# Reading a minibinder interface on a DUF7344 protein

An arginine projects from a short loop between two strands of the target, a DUF7344 domain-containing protein from Halorubrum, and meets the first helix of an 83-residue minibinder. Every structure and binding effect described here is computed, not measured.

Target sequence: MHTETQTASTETLLRAVADPERRAILRHLHATDSRAVGVDDLAEAIESRDRPTDDGQTAIELHHTHLPMLADAEVIEFDRERGAVAYRGDDRVETLLEFVSDRLE

Starting binder: SFANLSPEERAQYDLYGIFNKMPAKRRRKASRILRRALKELGISPEQLEELSRRIEKLAKEKGADKITVEEVERVVEEIIAEN

Here is the predicted structure of the unmutated complex.
Amino acid sequence: MHTETQTASTETLLRAVADPERRAILRHLHATDSRAVGVDDLAEAIESRDRPTDDGQTAIELHHTHLPMLADAEVIEFDRERGAVAYRGDDRVETLLEFVSDRLE
Amino acid sequence: SFANLSPEERAQYDLYGIFNKMPAKRRRKASRILRRALKELGISPEQLEELSRRIEKLAKEKGADKITVEEVERVVEEIIAEN
């Protein structure tokens, strides 16, 4: 863990949480005991209704879109070369996820 | 954070790095083999560290992108049989 000095802006956090797949990613990482999660394992964990023809499409979306956005919001650490993710967390994000779960979904 | 990984987590992290150099379909299969070894076969932390060392040796010898799914399976089987 590093210092808590600077966090992402409100807009950046809201954009990060707006997408339902990114919310599923964060919920999974929050619940996971391991500090390092592989992108392919994460992709399989969040694929709730994927068809056999997915052929790794969720992992591609994680690598190119979702994980970079979450890393920019500083709620995760993403090692692109190794395909690994570490959860950092953010109290504001966790509050937003709870609100969305309780009041909007 | 990646900075404070346990030896077991470090071995997994190193394996993710090797698997990430494979074509996507093969990478997914290799990742599933690792997950099954950890969760279904219950390999020990020492076995996981040995798995990481052997797969790294293969990667150095022939290139990570040339390691086959069958080779990953075989290394897991060998480690289990040795302990």
């Amino acid at each position: 863990m590093h210092t808590e000095t600077q966090t992402a802006s409100t807009e950046t956090l809201l954009r990060a949480v707006a997408d339902p797949e990114r919310r599923a990613i964060l919920r999974h990482l929050h619940a996971t005991d391991s500090r390092a999660v592989g992108v392919d394992d994460l992709a399989e964990a969040i694929e709730s209704r994927d068809r056999p023809t997915d052929d790794g499409q969720t992992a591609i979306e994680l690598h190119h879109t979702h994980l970079p956005m979450l890393a920019d919001a500083e709620v995760i650490e993403f090692d692109r070369e190794r395909g690994a993710v570490a959860y950092r967390g953010d109290d504001r994000v966790e509050t937003l996820l709870e609100f969305v779960s309780d009041r909007l979904e | 954070s990646f900075a404070n990984l346990s030896p077991e987590e470090r071995a997994q992290y190193d394996l993710y790095g090797i698997f990430n150099k494979m074509p996507a379909k093969r990478r997914r299969k290799a990742s599933r083999i690792l997950r099954r070894a950890l969760k279904e076969l219950g390999i020990s932390p020492e076995q996981l560290e040995e798995l990481s060392r052997r797969i790294e040796k293969l990667a150095k010898e022939k290139g990570a992108d040339k390691i086959t799914v069958e080779e990953v399976e075989r290394v897991v089987e060998e480690i289990i049989a040795e302990n």

That arginine is target Arg82, which pairs with binder Asp14. Beside it, binder Phe2 and Tyr13 cover the target strands around Asp79 and Ala84, while arginines on binder helix 2 face the target's acidic Asp40, Asp41 and Glu44. Each trial is compared with the baseline, the best design up to that point.

## The Arg82 loop and the neighboring strands

What happens with Q12E+N20Y, both in the binder's first helix? The pair is predicted to strengthen binding and becomes the baseline. Binder Asn20 hydrogen-bonds to the backbone of target Arg80 and Glu81, whereas the larger Tyr20 lies against Val39, His63, Arg82 and Gly83 and hydrogen-bonds to His63. Binder position 12 has no lasting contact before or after, so the tyrosine is the likelier contributor, though the trial does not separate them.

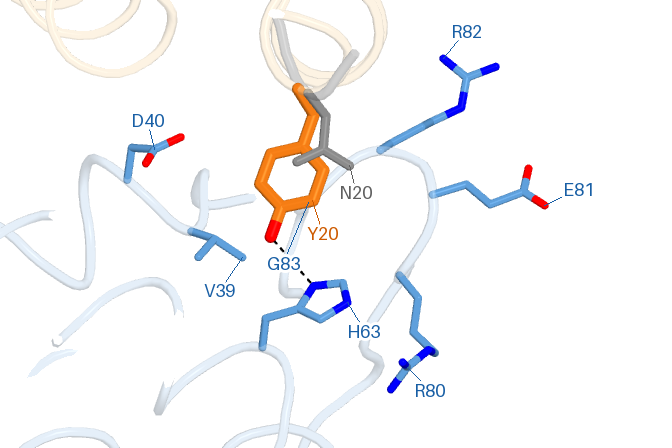
N20Y is shown near target Val39, His63 and Arg82, with the old side chain gray, the new one orange and target residues blue. Dashes in these pictures mark polar contacts in a single prediction; a bond that most other predictions lack is treated as absent in the text.

How does the binder respond to F2L+R28K? Predicted affinity is much lower, and the baseline stays. In the binder's opening loop, Phe2 spreads across target Ala36, Glu77, Asp79 and Ala84 through Ala86, but Leu2 only grazes Ala86. Lys28 on helix 2 settles against target Asp40, while binder Tyr20 loses packing against Val39 and His63. Uncovering the strand surface is a plausible cost.

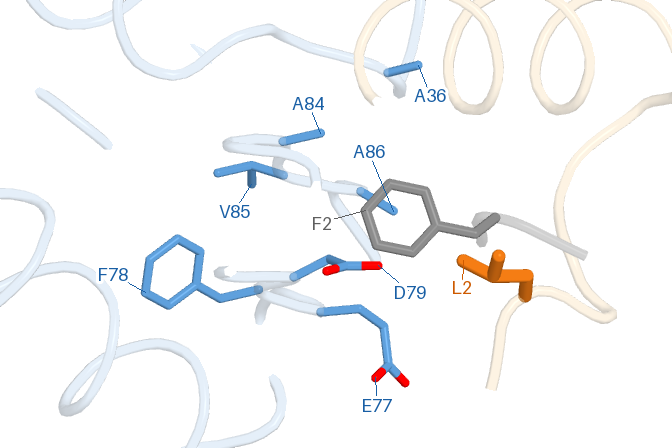
F2L is shown with target Ala36, Glu77, Asp79 and Ala86.

And with a different partner, in F2L+E9D? This variant is also far less likely to bind, by the model, and is dropped. Leu2 retains only target Glu77. In helix 1, the shorter Asp9 hydrogen-bonds to target Ser34 but gives up the salt bridge to target Arg35, and binder Tyr13 loses its hydrogen bond to Asp79. The new contacts nearby apparently cannot replace the ring and these polar links.

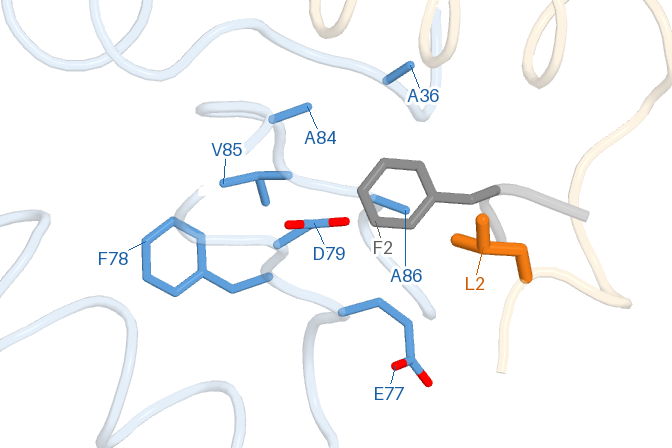
F2L appears beside target Glu77 through Asp79 and Ala84 through Ala86.

What about F2L+Y13F? Predicted affinity is higher, and both mutations enter the baseline. The binder shifts, placing Leu2 against target Asp79 and Arg82. Phe13 lacks the hydroxyl that bonds Tyr13 to Asp79, but it extends its packing to target Ala36, Val85 and Ala86, much of the surface that Phe2 vacates. Small alanines leave room for a flat ring to lie close, and leucine at position 2 may be acceptable once another ring takes over that job.

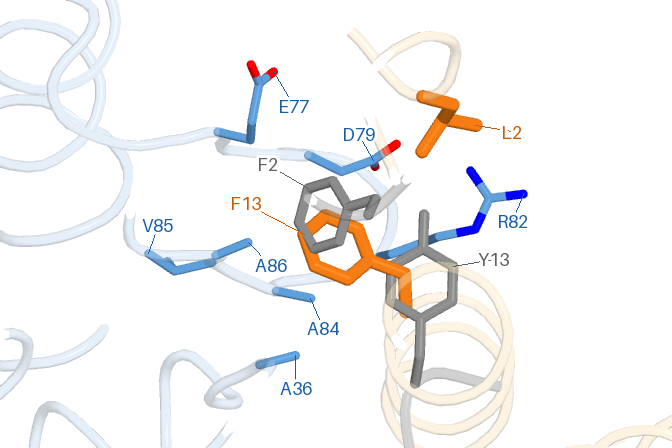
Y13F and F2L are shown with target Ala36, Asp79, Arg82 and Ala84 through Ala86.

## The charged flanks and helix 1

What comes of E8L+R35Y, with one mutation in each of the first two helices? It is predicted to weaken binding sharply and is not kept. Leu8 touches target Arg35 just as Glu8 does. The binder's own Arg35, however, forms salt bridges with target Asp41 and Glu44, while Tyr35 merely brushes Ser34. Losing that charge pairing is the most visible explanation.

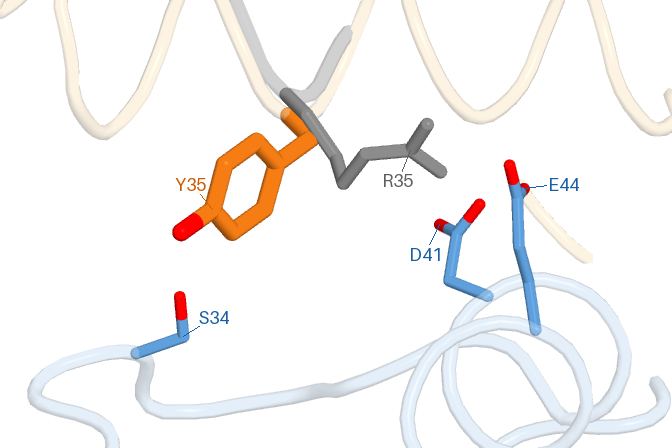
Binder R35Y is shown with target Ser34, Asp41 and Glu44.

Where does E12F+R27E+S31D lead? By the model, the variant is much less likely to bind, and it has no reliable placement on the target. In the baseline, which stands, Glu12 now pairs with target Arg35, Arg27 pairs with Asp40, and Ser31 lies just within reach of Asp41. The mutations remove both charge pairs and would bring new carboxylates toward an acidic patch, probably causing repulsion.

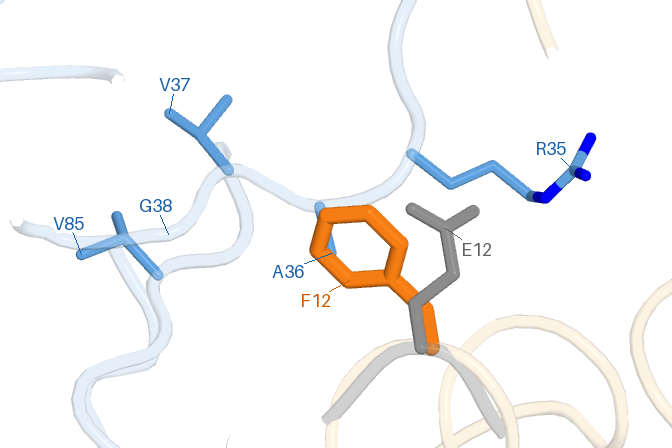
E12F is laid onto the earlier design's pose near target Arg35, Ala36 and Val85.

How does Y20M+R28E fare? Predicted affinity falls steeply, the bound arrangement is uncertain, and neither mutation is retained. Flexible methionine replaces the ring that rests on target His63 and Arg82. Binder Arg28 only skims target Asp40 and Thr53, but glutamate there would put like charges close together. Either change could be responsible.

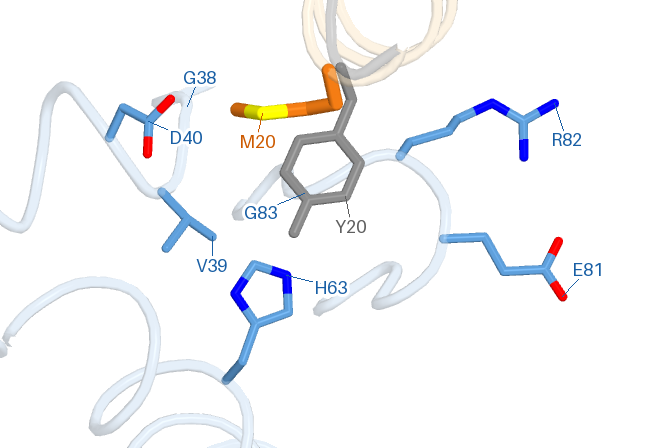
Y20M is overlaid on the earlier pose with target Val39, His63, Arg82 and Gly83.

What does E9Q+F13M do in helix 1? It is predicted to weaken binding greatly, so the baseline holds. Of the broad surface under binder Phe13, Met13 reaches only target Ala36 and Ala84. Neutral Gln9 gains a hydrogen bond to the backbone of target Ser34 but loses the salt bridge that Glu9 makes with Arg88. Thinner coverage and the missing charge may both matter.

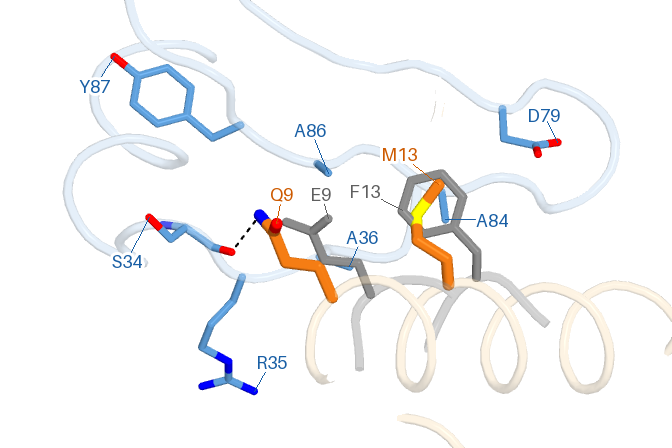
F13M and E9Q are shown with target Ser34, Arg35, Ala36 and Ala84.

What follows from L2Y+E9W+R27H? The model makes binding far less likely and offers no dependable pose, so the set is discarded. Binder Glu9 and Arg27 form salt bridges with target Arg88 and Asp40, which tryptophan and a mostly neutral histidine are ill suited to replace. Tyr2 also adds bulk where Leu2 meets Asp79 and Arg82. The share of each mutation is unknown.

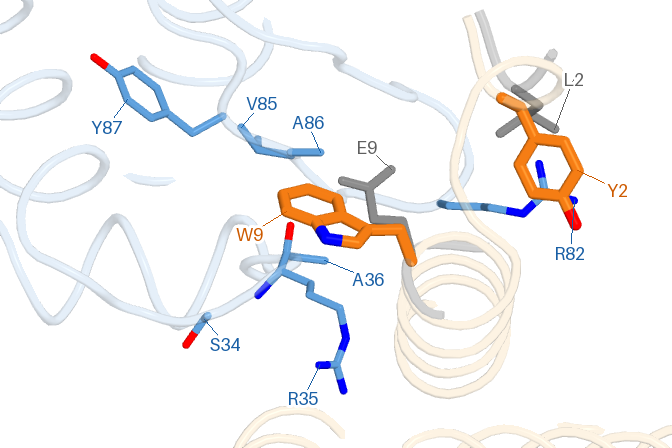
E9W and L2Y are laid onto the earlier pose near target Arg35, Ala36, Arg82 and Ala86.

## The binder's opening loop and the adjoining contacts

How does N4G+R35K compare? Its predicted affinity is lower, and the baseline is unchanged. Gly4 keeps the backbone hydrogen bond to target Arg88 but has no side chain to bond with Glu77 as Asn4 does. Binder Lys35 still pairs with target Asp41 but no longer with Glu44, perhaps because its compact charged tip spans less than arginine's. A new hydrogen bond from binder Ser31 to Asp41 seems not to compensate.

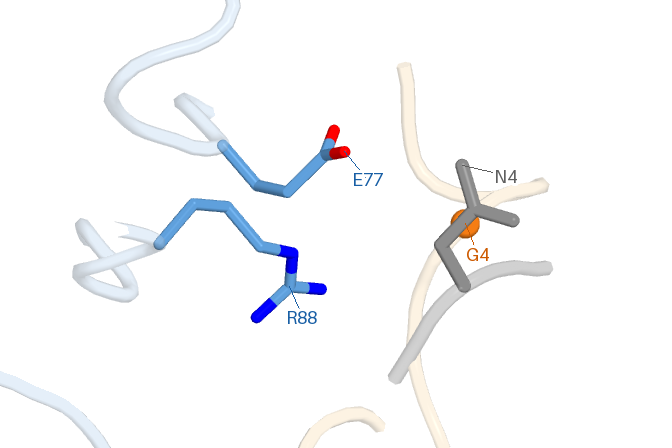
N4G is shown with target Glu77 and Arg88.

And N4D+R28L? This pair is predicted to weaken binding and is set aside. Asp4 trades the bonds to target Glu77 and Arg88 for a backbone bond to target Arg35, possibly because Glu77 repels it. Binder Glu8 and Glu12 lose their hold on that same Arg35, and binder Lys39 loses its salt bridge to Asp33. Leu28 rests against target Asp40 but offers it no complementary charge.

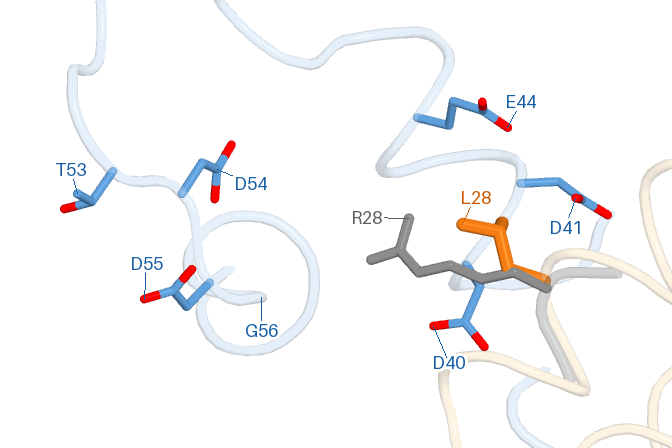
R28L appears with target Asp40, Asp41, Glu44 and Thr53 through Gly56.

What is the effect of L2Q+E8Y+F13W? Predicted affinity is far lower, with no trustworthy pose, and the baseline remains. Tryptophan may be too large for the place Phe13 occupies over target Ala36 and Ala84 through Ala86. Yet the binder also changes Leu2, beside target Asp79 and Arg82, and Glu8, beside target Arg35, so ring size is only one candidate.

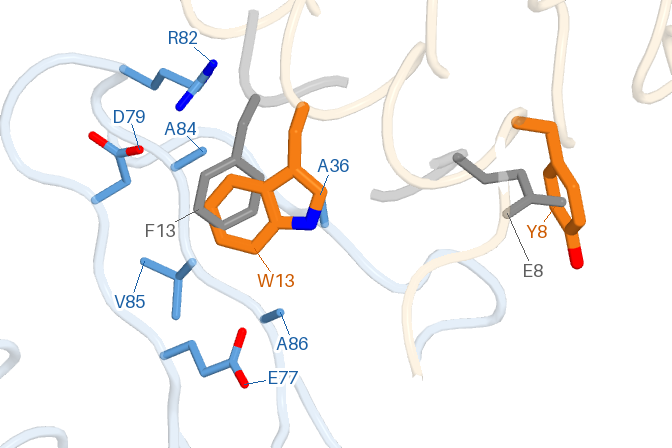
F13W and E8Y are shown with target Ala36, Asp79, Arg82 and Ala84 through Ala86.

What should we expect from L2Y+D14W? The variant is much less likely to bind, by the model, and is not adopted. It cannot be placed with confidence, leaving only the old contacts as a guide. Binder Leu2 and Asp14 both meet target Arg82, one by packing and the other by a salt bridge. The mutations remove the opposing charge and may crowd the arginine.

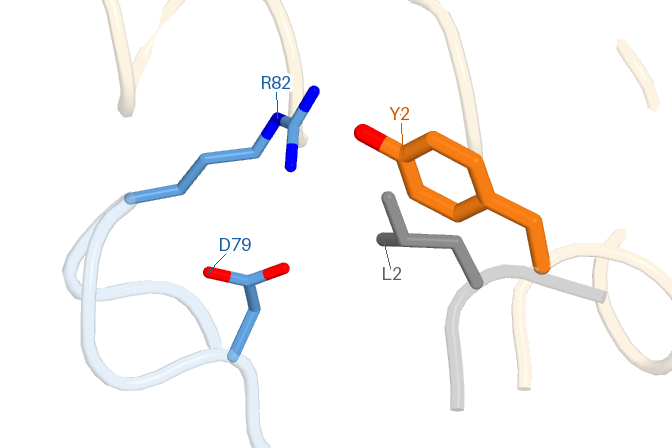
L2Y is superimposed on the earlier pose beside target Asp79 and Arg82.

## Behind the binding face and along its edges

What happens with E49R+I55L+N83Q, in binder helix 3 and at the C-terminus? Together they are predicted to strengthen binding, and all three join the baseline. None of these positions holds a steady contact with the target before or after, and the salt bridge from binder Lys39 to target Asp33 disappears. The contacts do not explain this gain.

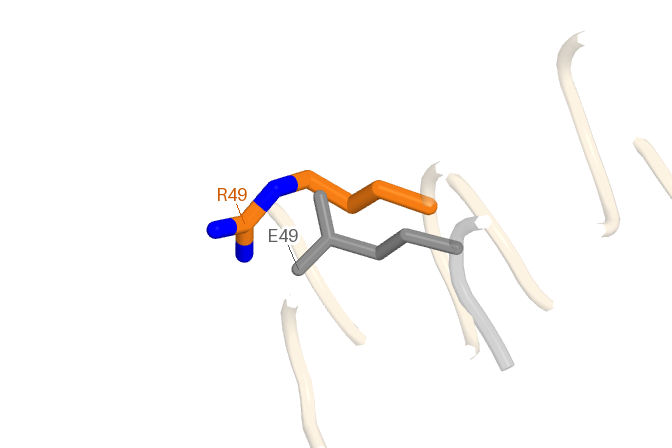
E49R is shown with no target residue close enough to be drawn.

How does S1H+E8Y turn out? Predicted affinity is much lower, so both are left behind. Binder Ser1 makes a backbone hydrogen bond to target Glu77, which His1 hardly reaches, and Tyr8 loses the contact that Glu8 has with target Arg35. The salt bridge from binder Glu12 to that arginine also goes, as does the packing of Leu2 on Arg82 and Tyr20 on His63. Changes at the edge appear to loosen the wider interface.

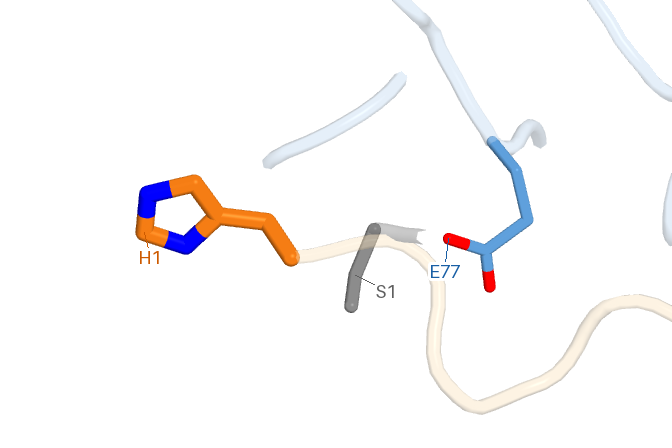
S1H is shown beside target Glu77.

What does S1R+R28W+R35M bring? It is predicted to weaken binding severely, gives no credible bound pose, and is rejected. Binder Arg28, near target Asp40, and binder Arg35, paired with Asp41, both become hydrophobic, probably a poor match for those acids. The change at Ser1 may also disturb its backbone bond to target Glu77.

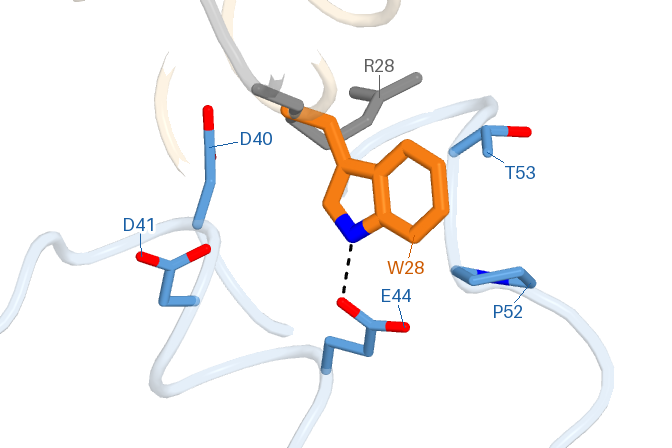
R28W appears with target Asp40, Asp41, Glu44, Pro52 and Thr53.

What about G17S+Y20N, in helix 1? By the model, this variant is less likely to bind, and the baseline stays. Ser17 packs against target Arg82, which Gly17 scarcely meets. Asn20 bonds to the backbone of Arg82 and Gly83 but lacks the tyrosine's packing and its hydrogen bond to His63. Binder Arg27 also moves from target Asp40 to Asp41 and Glu44. The result agrees with the first trial in favoring Tyr20, though neither isolates it.

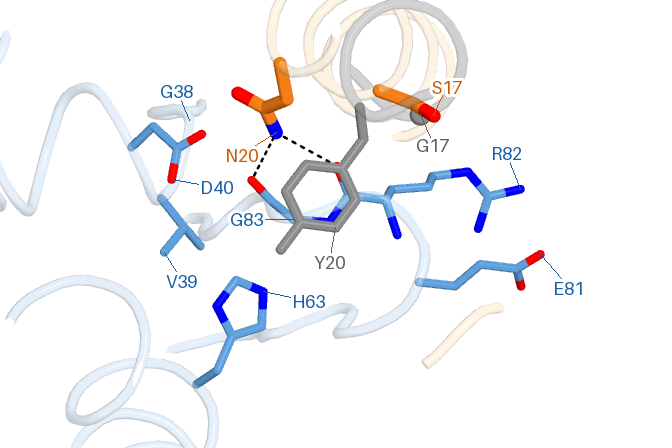
Y20N and G17S are shown with target His63, Glu81, Arg82 and Gly83.

## The interface as a whole

The best design carries F2L+Q12E+Y13F+N20Y+E49R+I55L+N83Q. Its predicted affinity is far higher than that of the starting binder, and its interface is modelled with confidence.

Final binder: SLANLSPEERAEFDLYGIFYKMPAKRRRKASRILRRALKELGISPEQLRELSRRLEKLAKEKGADKITVEEVERVVEEIIAEQ

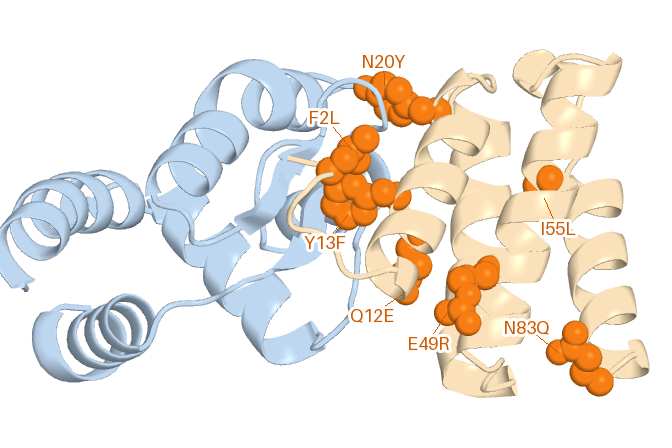
The final complex shows the target in pale blue and the binder in pale orange, with side chains that differ from the start as orange spheres.

So what does this target want? The predictions favor an aromatic face on binder helix 1, with Phe13 over target Ala36 and Ala84 through Ala86, and Tyr20 against His63 and the Arg82 loop. Binder Tyr16, never varied, lies between them along target Ala36 through Gly38. In the opening loop, Ser1 and Asn4 bond to target Glu77, while Leu2 is favored only in company with Phe13.

Around this core, the predictions favor complementary charges. Binder Glu9, Glu12 and Asp14 meet target Arg88, Arg35 and Arg82, respectively, with Glu8 also resting on target Arg35. On helix 2, binder Arg27 and Arg35 meet target Asp40 and Asp41.

Predicted affinity is lower in variants that put bulky hydrophobic residues in place of those acids, strip or reverse the positive charge on helix 2, or replace Phe13 or Tyr20. Because every trial combines mutations, these preferences for individual positions remain inferences.